The difficulty with this site is that it is greasy and charged at once. Hydrophobic side chains from several helices sit beside lysines, aspartates, an arginine and polar loop residues. A binder has to bury the oily parts without stranding a charge, and to match the polar groups in between.

The target is 3-hydroxybutyrate dehydrogenase, and the binder is a nanobody. Structures and outcomes alike are computed: they reflect predicted interface quality, and no experiment stands behind them.

Target sequence: MVKDKVVFVTGAASGIGKQIAESFLKNGAKVMFSDINQEALNNTITELQKKGYDCMSVKCDVTKEEEINHAIDKTVEKYGRLDILINNAGLQHVSMIEDFPTDKFEFMIKIMLTAPFIATKKAFPIMKKQGFGRIINMASINGVIGFAGKAAYNSAKHGLIGLTKVAALEAADSGITVNALCPGYVDTPLVRGQFNDLSKTRNIPLENVLEEVLYPLVPQKRLLDVQEIADYAMFLASDNAKGITGQACLLDGGYTAQ

Starting nanobody: QVQLVESGGGLVQAGGSLRLSCAASGSISGFEDVGWYRQAPGKQRELVAVIFDGGITYYADSVEGRSTISSDNAKNTVYLQLSSLKPEDTAVYYCNANMPLSPLLGRFYDYWGQGTQVTVSS

The two are predicted to dock like this:
């Protein structure tokens, strides 16, 4: 689906971004991993290059336009093109609105909304000249529904779907698709740890915590596998998805259908 | 349940440096972010610097270029290095950690330390 495609991924040193980038490599893509954490990037890249994967890394603070531009330029310098842009960098702060620090709110918008805009702005001339491009904005179910306590995250992810629609319309005749991937709750070490901590704090079995907290919200009664997210991303990036553009592409176990 | 204890404050001359420490009684890897706030007499508390899970950092304009926030997960400690100190940096500095109480609820707990005084003489 993505053999020989050149991929640039932000927030790729860990978590979902790392898993997506690795899945693209395993399917024959060439991947530039980017993240602010240089040490984690180096560790990831060394191991993958030993396995023969065609990958590189670049440190990138996505709050800085010049670093985004530099990272994309390095990708084109190394691989001759940019086919797939994955805007994945993200972070969280949970607070009621009246207690939410304004500077944190603004910073989170910068990371999760302004940075994807800057990366799209940089990628568009390259992809338009190529006549091919795929932009995948990692949003969330919190880009289509609300969640108390997550004002900055929800605002950025809702705004990111708005950006997705505009970018898709502007690029519709250029062989470029722009989509927002909107996952529900994903099985990661962080999420597992939070359920385990809740189990310990409430002194009840983990299954009872899942039944009380997760199952009422998620009809499939499970966390998503990170590989499901990566598979959807690879499909959206493929030639077979050329008719999918400007969409909020949900993968949520039925969460938002109810 | 988690206690945060600040240390490293004190009296320093303008142009000097200090390193503030925030030691947590439990693991800091479970927090969304850990940060430093400060409050000068008669002023509102203001954000100084934050380190988020994953290592992304934020600095207020007033300290950008002369401060560094870092973490040592093995010691459950977050540090704020301040240099080129100015009299207007005089304040009580508070450590704050943001912890989600549930991955699926909008509930959280902010843990606050007791504060450490920084006084910068001209």
């Amino acid at each position: 689906m993505v053999k020989d495609k050149v991929v640039f991924v932000t927030g790729a040193a860990s978590g979902i971004g790392k898993q997506i980038a690795e899945s693209f490599l395993k399917n024959g893509a060439k991947v530039m991993f980017s993240d602010i954490n240089q040490e984690a990037l180096n560790n990831t890249i060394t191991e993958l290059q030993k396995k023969g994967y065609d990958c590189m890394s670049v440190k990138c603070d996505v709050t800085k336009e010049e670093e985004i531009n530099h990272a994309i330029d390095k990708t084109v310098e190394k691989y001759g093109r940019l086919d797939i842009l994955i805007n994945n960098a993200g972070l969280q702060h949970v607070s009621m609105i009246e207690d939410f620090p304004t500077d944190k709110f603004e910073f989170m918008i910068k990371i999760m909304l302004t940075a994807p805009f800057i990366a799209t702005k940089k990628a568009f001339p390259i992809m338009k000249k190529q006549g091919f491009g795929r932009i995948i904005n990692m949003a969330s179910i919190n880009g289509v529904i609300g969640f108390a306590g997550k004002a900055a995250y929800n605002s950025a992810k809702h705004g990111l779907i708005g950006l997705t629609k505009v970018a898709a319309l502007e690029a519709a005749d250029s062989g470029i698709t722009v989509n927002a991937l909107c996952p529900g709750y994903v099985d990661t070490p962080l999420v597992r740890g939070q359920f385990n901590d809740l189990s310990k704090t409430r002194n009840i079995p983990l299954e009872n915590v899942l039944e009380e907290v997760l199952y009422p919200l998620v009809p499939q009664k499970r966390l998503l596998d990170v590989q499901e997210i990566a598979d959807y991303a690879m499909f959206l990036a493929s030639d077979n998805a050329k008719g999918i553009t400007g969409q909020a592409c949900l993968l949520d176990g039925g969460y938002t259908a109810q | 349940q988690v206690q945060l204890v600040e240390s490293g404050g004190g009296l320093v001359q303008a142009g000097g440096s200090l390193r503030l420490s925030c030691a947590a009684s439990g693991s800091i890897s479970g927090f969304e972010d850990v940060g430093w706030y400060r409050q000068a007499p008669g002023k509102q508390r203001e954000l100084v610097a934050v380190i988020f899970d994953g290592g992304i950092t934020y600095y207020a304009d007033s300290v950008e270029g002369r401060s560094t926030i870092s973490s040592d997960n093995a010691k459950n400690t977050v540090y704020l290095q301040l240099s080129s100190l100015k009299p207007e940096d005089t304040a009580v500095y508070y450590c704050n950690a943001n912890m989600p109480l549930s991955p699926l609820l909008g509930r959280f707990y902010d843990y606050w330390g007791q504060g450490t005084q920084v006084t910068v003489s001209s």

Numbering simply runs along each chain as shown, not by an antibody scheme.

In the starting model, the nanobody's CDR1 placed Asp33 against the target's His93 and Lys104, with a hydrogen bond to the first and a salt bridge to the second. CDR2 laid Phe52 and Ile56 on the target's Leu91 and Phe107, while Tyr58 packed on Phe107 and hydrogen-bonded to Asp103. In CDR3, Leu104 sat among Tyr185, Phe195, Val213, Leu214 and Leu217, Phe108 covered Val94 to Met96, and the Asn98 side chain hydrogen-bonded to the backbone of Val94. Minor contacts shifted a little between models of the same design, so small differences deserve caution.

## Round 1: Glu32Asn

This CDR1 substitution, Glu32Asn, gave a predicted gain and became part of the baseline. Glu32 had packed on the target's Gln92, and Asn32 did the same, so the contacts alone don't separate the two. One plausible inference is charge: the glutamate had no positive partner in the model, and asparagine meets the polar Gln92 without carrying an unpaired charge.

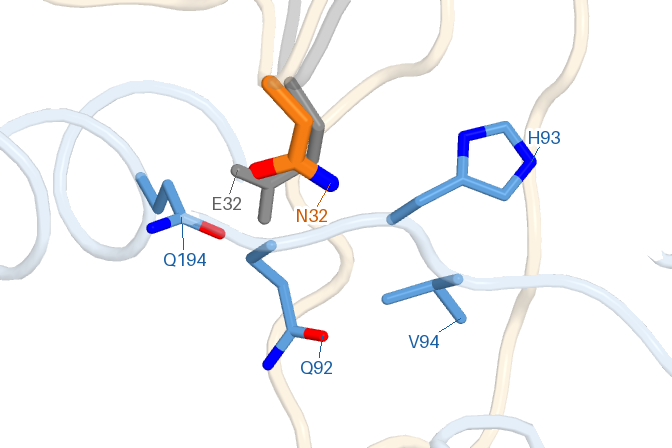
Glu32Asn, with the old side chain in gray, the new one in orange and the target's Gln92, His93, Val94 and Gln194 in blue. Dashes in these pictures mark polar contacts in a single prediction; the discussion ignores those that don't recur across predictions.

## Round 2: Gly30Arg

Gly30Arg, also in CDR1, was predicted to bind about as tightly as the baseline, which stayed as it was. Glycine has no side chain, and Gly30 had only grazed the target's Leu190. Arg30 formed a salt bridge with the target's Asp197, a sensible pairing of opposite charges. Elsewhere, the binder's Tyr37 lost its packing on Pro101 and Pro103 gained some on Phe195. The new salt bridge did not show up as a predicted gain here, and the contacts don't say why.

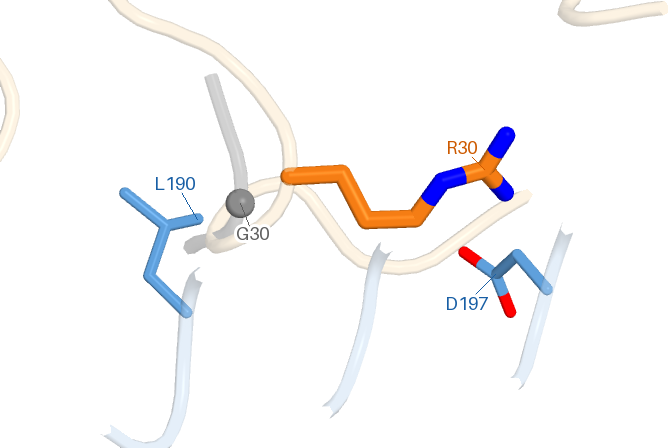
Gly30Arg, shown with the target's Leu190 and Asp197.

## Round 3: Leu104Ile

Swapping one branched hydrophobic residue for another in CDR3, Leu104Ile made no real difference to the prediction, and leucine stayed. Both side chains packed on the same target residues: Tyr185, Phe195, Val213, Leu214 and Leu217. The likely reason is that the two are equal in size and equally greasy, so this hydrophobic pocket was filled either way.

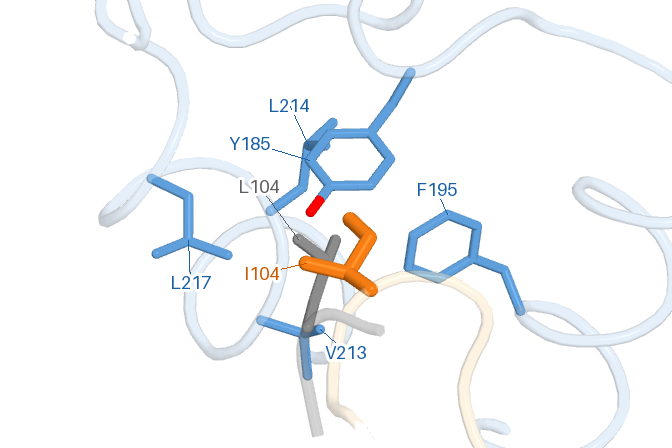
Leu104Ile, shown with the target's Tyr185, Phe195, Val213, Leu214 and Leu217.

## Round 4: Phe108Ile

Phe108Ile, near the end of CDR3, came out level with the baseline, so phenylalanine was kept. Phe108 had packed on the target's Val94 and Met96. Ile108 covered both, and touched Ser95 and Gly149 as well. Asn98 gained a hydrogen bond to His93, while Leu104 lost its contact with Phe195. The inference is that this patch asks for hydrophobic bulk and does not insist on an aromatic ring.

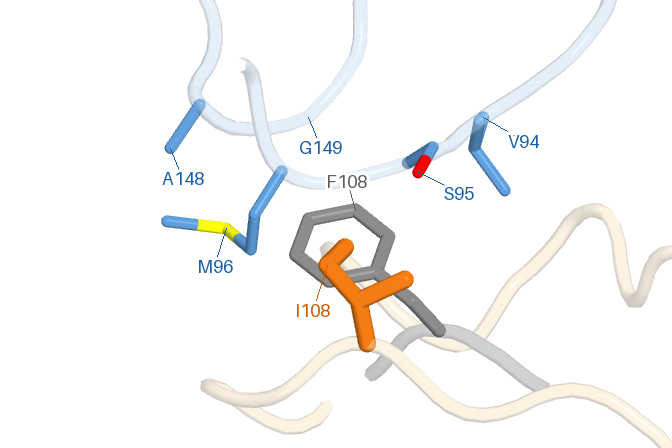
Phe108Ile, shown with the target's Val94, Ser95, Met96, Ala148 and Gly149.

## Round 5: Tyr58Phe

Tyr58Phe, in CDR2, removes a single hydroxyl group, and the prediction barely registered it; the baseline was unchanged. Tyr58 had hydrogen-bonded to the target's Asp103 while packing on Asp103 and Phe107. Phe58 lost the hydrogen bond but kept all the packing. This suggests that the aromatic ring against Phe107 matters more here than the hydroxyl.

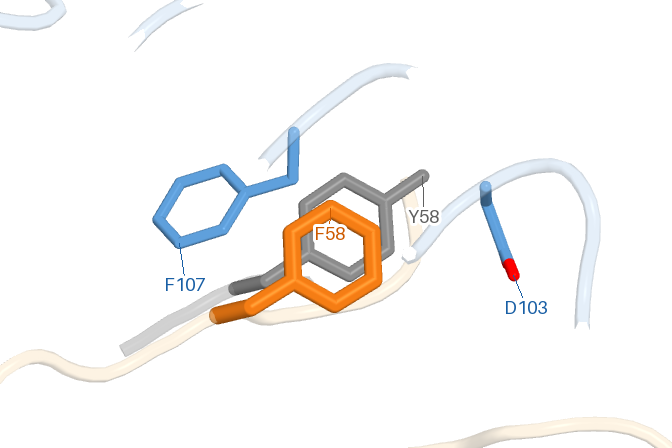
Tyr58Phe, shown with the target's Asp103 and Phe107.

## Round 6: Asn98Thr

With Asn98Thr in CDR3, the design was predicted to bind more weakly, and asparagine stayed. Yet Thr98 still packed on the target's His93, and its side chain still hydrogen-bonded to the backbone of Val94. The other changes were small: Asp33 gained packing on His93, and Ile56 lost its touch on Ile111. The contacts don't account for the loss. Threonine is shorter and has a hydroxyl in place of the amide, so it may simply be a poorer match.

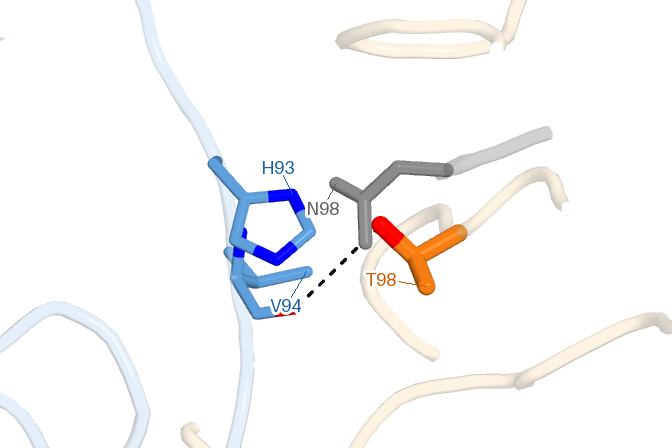
Asn98Thr, shown with the target's His93 and Val94.

## Round 7: Gly30Ser

Gly30Ser took CDR1 position 30 in a smaller, uncharged direction, with no predicted change and no change to the baseline. Ser30 only brushed the target's Leu190 and Asp197, much as glycine had brushed Leu190. A side chain this small probably adds too little contact to matter.

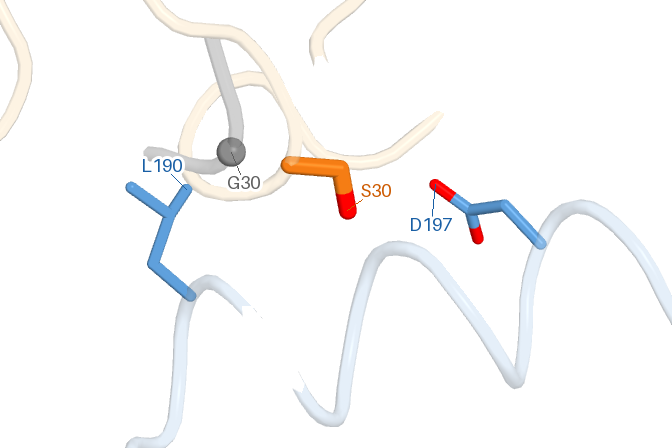
Gly30Ser, shown with the target's Leu190 and Asp197.

## Round 8: Tyr58Arg and Leu105Ile

Tyr58Arg in CDR2 and Leu105Ile in CDR3 were made together, and the pair fell far behind in the prediction, so neither was kept. Arg58 still packed on the target's Phe107 but lost both the hydrogen bond to Asp103 and the packing on it, and it made no salt bridge there. Ile105 kept its contact with Val213 and added Leu198. Phe52, Ile56 and Leu104 each lost a contact elsewhere. The damage may lie mostly with the arginine, which gave up an aromatic ring facing Phe107, but the two substitutions were never separated.

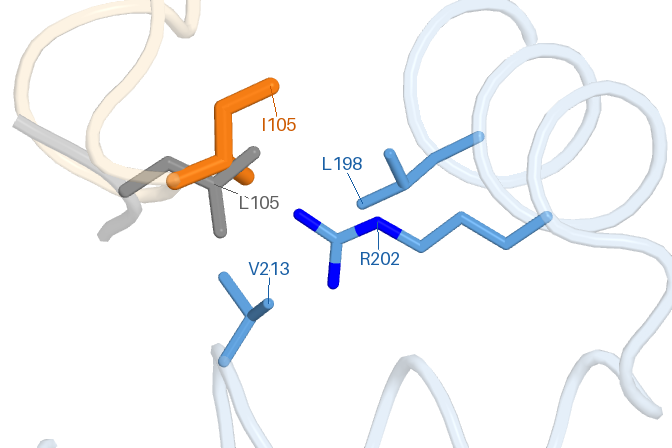
Leu105Ile, one of the round's two substitutions, shown with the target's Leu198, Arg202 and Val213.

## Round 9: Asn98Met and Leu101Tyr

Asn98Met and Leu101Tyr, both in CDR3, brought a large predicted loss, and the baseline stood. In the baseline, Asn98 packed on the target's His93 and hydrogen-bonded to the backbone of Val94, while Leu101 packed on Val94. For the double variant, the model could not place the nanobody reliably, so no new contacts can be read. Methionine cannot replace the hydrogen bond made by the asparagine side chain, which may be part of the problem, though the share due to Tyr101 is unknown.

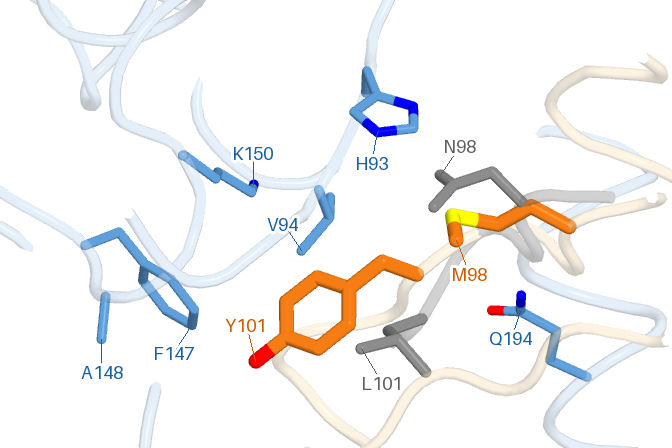
Leu101Tyr and Asn98Met, shown with the target's His93, Val94, Phe147, Ala148, Lys150 and Gln194.

## Round 10: Pro103Met and Leu104Val

Pro103Met and Leu104Val, neighbors in CDR3, left the prediction about where it was, and neither was carried forward. Pro103 had packed on the target's Phe147; Met103 packed on Tyr185 instead. Val104 kept only Val213 out of leucine's hydrophobic neighbors, as might be expected of a shorter side chain. Why that did not cost more is unclear. The methionine may have compensated, but the pair was not split.

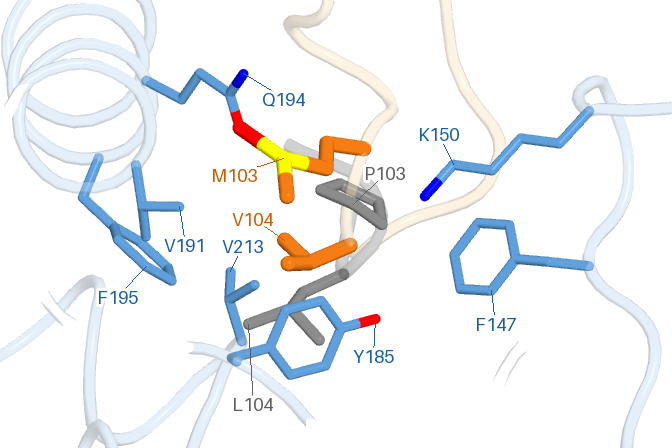
Leu104Val and Pro103Met, shown with the target's Phe147, Lys150, Tyr185, Val191, Gln194, Phe195 and Val213.

## Round 11: Pro100Glu

Pro100Glu, in CDR3, came out ahead in the prediction and joined Asn32 in the baseline. Pro100 had only packed on the target's Gln194. Glu100 packed on Val94, formed a salt bridge with Lys150, and made a hydrogen bond to Gln194 through its own backbone. The likeliest reason is charge pairing: a negative side chain now met a lysine that had lacked a partner.

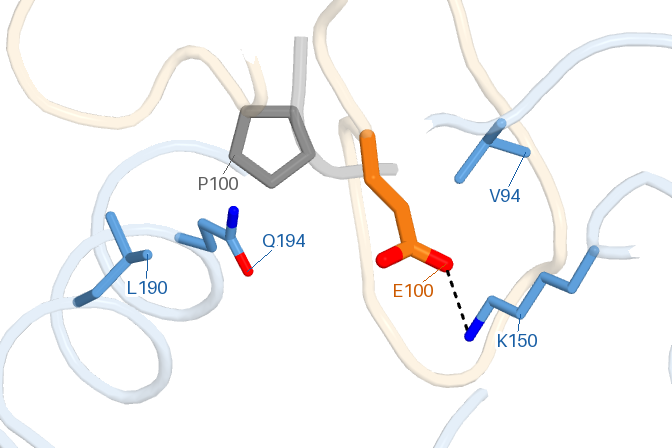
Pro100Glu, shown with the target's Val94, Lys150, Leu190 and Gln194.

## Round 12: Gly30Arg and Pro103Val

Gly30Arg returned, this time alongside Pro103Val, and the pair was predicted to bind more tightly; both entered the baseline. Arg30 again formed its salt bridge with the target's Asp197. Pro103 had made only marginal contacts, whereas Val103 packed on Tyr185 and Gln194 and added a backbone hydrogen bond to Gln194. Since Gly30Arg alone had changed little on an earlier baseline, the valine may matter more, or the two may work together. Pro103Val was never tried alone, so the credit stays shared.

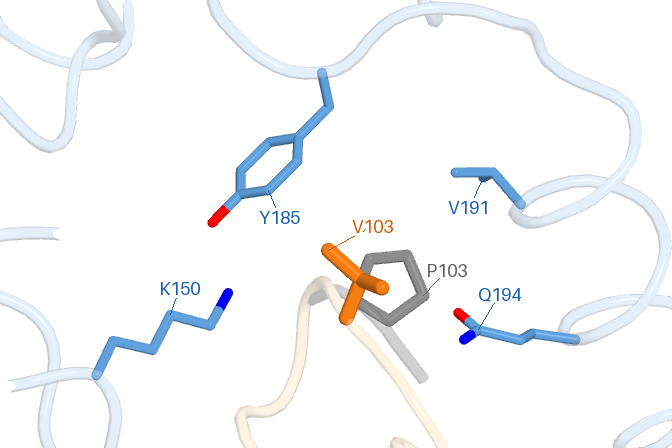
Pro103Val, one of the round's two substitutions, shown with the target's Lys150, Tyr185, Val191 and Gln194.

## Round 13: Glu100Asp and Leu101Asn

Glu100Asp with Leu101Asn was a predicted loss, and both were dropped. Asp100 kept everything listed for Glu100: the packing on the target's Val94, the salt bridge with Lys150 and the backbone hydrogen bond to Gln194. Asn101, like Leu101, only grazed Gln194. The visible differences lay next door, where Val103 lost its backbone hydrogen bond to Gln194 and Leu104 lost its packing on Tyr185 and Leu214. The shorter acid or the more polar Asn101 may have disturbed the loop, but the data can't say which.

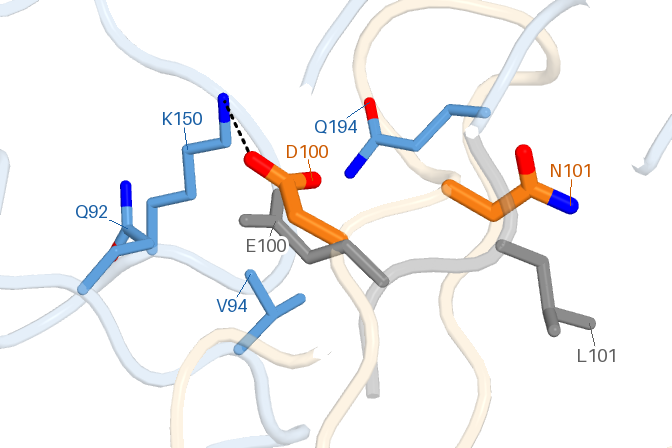
Glu100Asp and Leu101Asn, shown with the target's Gln92, Val94, Lys150 and Gln194.

## Round 14: Leu105Phe

Leu105Phe, in CDR3, was predicted to be on a par with the baseline, and leucine remained. Leu105 had packed on the target's Val213; Phe105 reached Leu198 as well. The binder's Arg107 also no longer sat close to the target's Arg202, easing a pairing of like charges. Even so, no overall gain was predicted, perhaps because leucine already served this hydrophobic spot well enough.

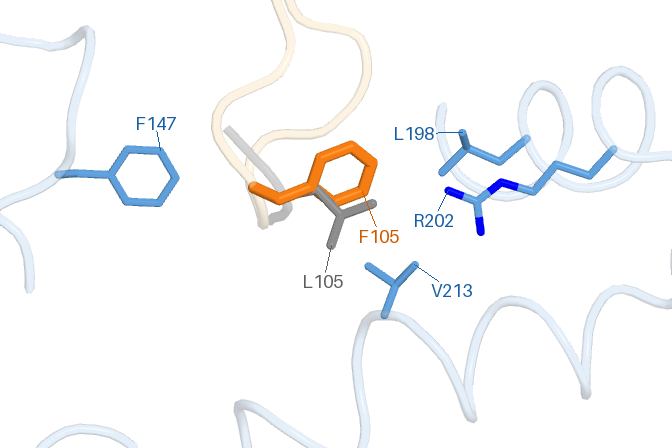
Leu105Phe, shown with the target's Phe147, Leu198, Arg202 and Val213.

## Round 15: Tyr58Phe

Tyr58Phe was tried again, now on a baseline carrying Arg30, Asn32, Glu100 and Val103, and again the prediction hardly moved. Tyrosine stayed. As before, Phe58 gave up the hydrogen bond to the target's Asp103 and kept its packing on Asp103 and Phe107. The same inference holds: the ring seems to do most of the work.

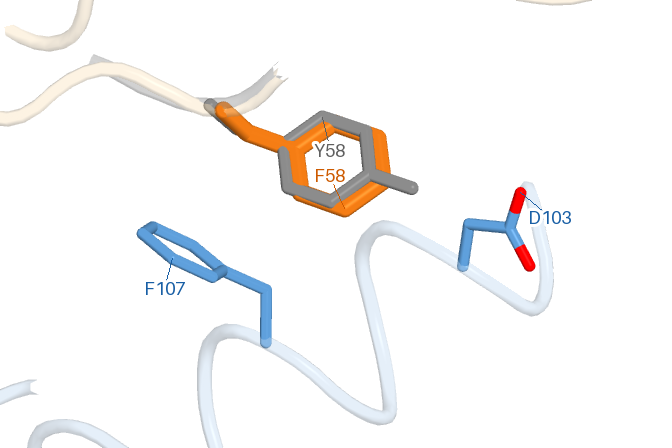
Tyr58Phe, shown with the target's Asp103 and Phe107.

## What this target wants from a binder

The best design overall was the baseline set in round 12, with Gly30Arg, Glu32Asn, Pro100Glu and Pro103Val. Against the starting nanobody, its predicted gain was large.

Final nanobody: QVQLVESGGGLVQAGGSLRLSCAASGSISRFNDVGWYRQAPGKQRELVAVIFDGGITYYADSVEGRSTISSDNAKNTVYLQLSSLKPEDTAVYYCNANMELSVLLGRFYDYWGQGTQVTVSS

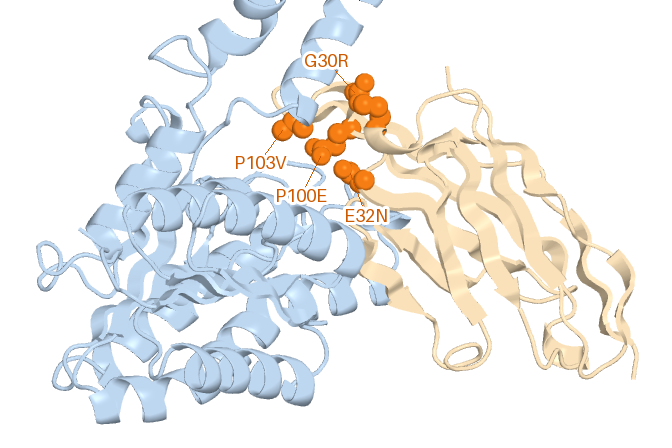
The whole final complex, with the target in pale blue, the binder in pale orange and the side chains that differ from the start as orange spheres.

For the greasy parts of the site, the predictions favor hydrophobic side chains without being fussy about shape. Position 104 tolerated leucine or isoleucine, position 108 phenylalanine or isoleucine, and position 105 leucine or phenylalanine. At position 58 they favor an aromatic ring over Phe107, with or without the hydroxyl; arginine there belonged to a pair that did far worse.

For the polar parts, they favor matched charges and well-fitted polar groups. An acid at position 100 can pair with Lys150, and glutamate is the safer choice, since aspartate was tested only in a losing pair. Asparagine suits position 32, beside Gln92. Position 98 favors asparagine: threonine lost ground even with the same contacts, and methionine was part of a pair that lost badly. Asp33, never varied, is worth keeping for its modelled links to His93 and Lys104.

Arginine at 30 and valine at 103 are favored together, but arginine alone was neutral, so a new salt bridge is no guarantee of tighter predicted binding. The main things to avoid are losing the ring at 58, replacing Asn98, and changing position 101 without testing it alone, because both substitutions there came in losing pairs.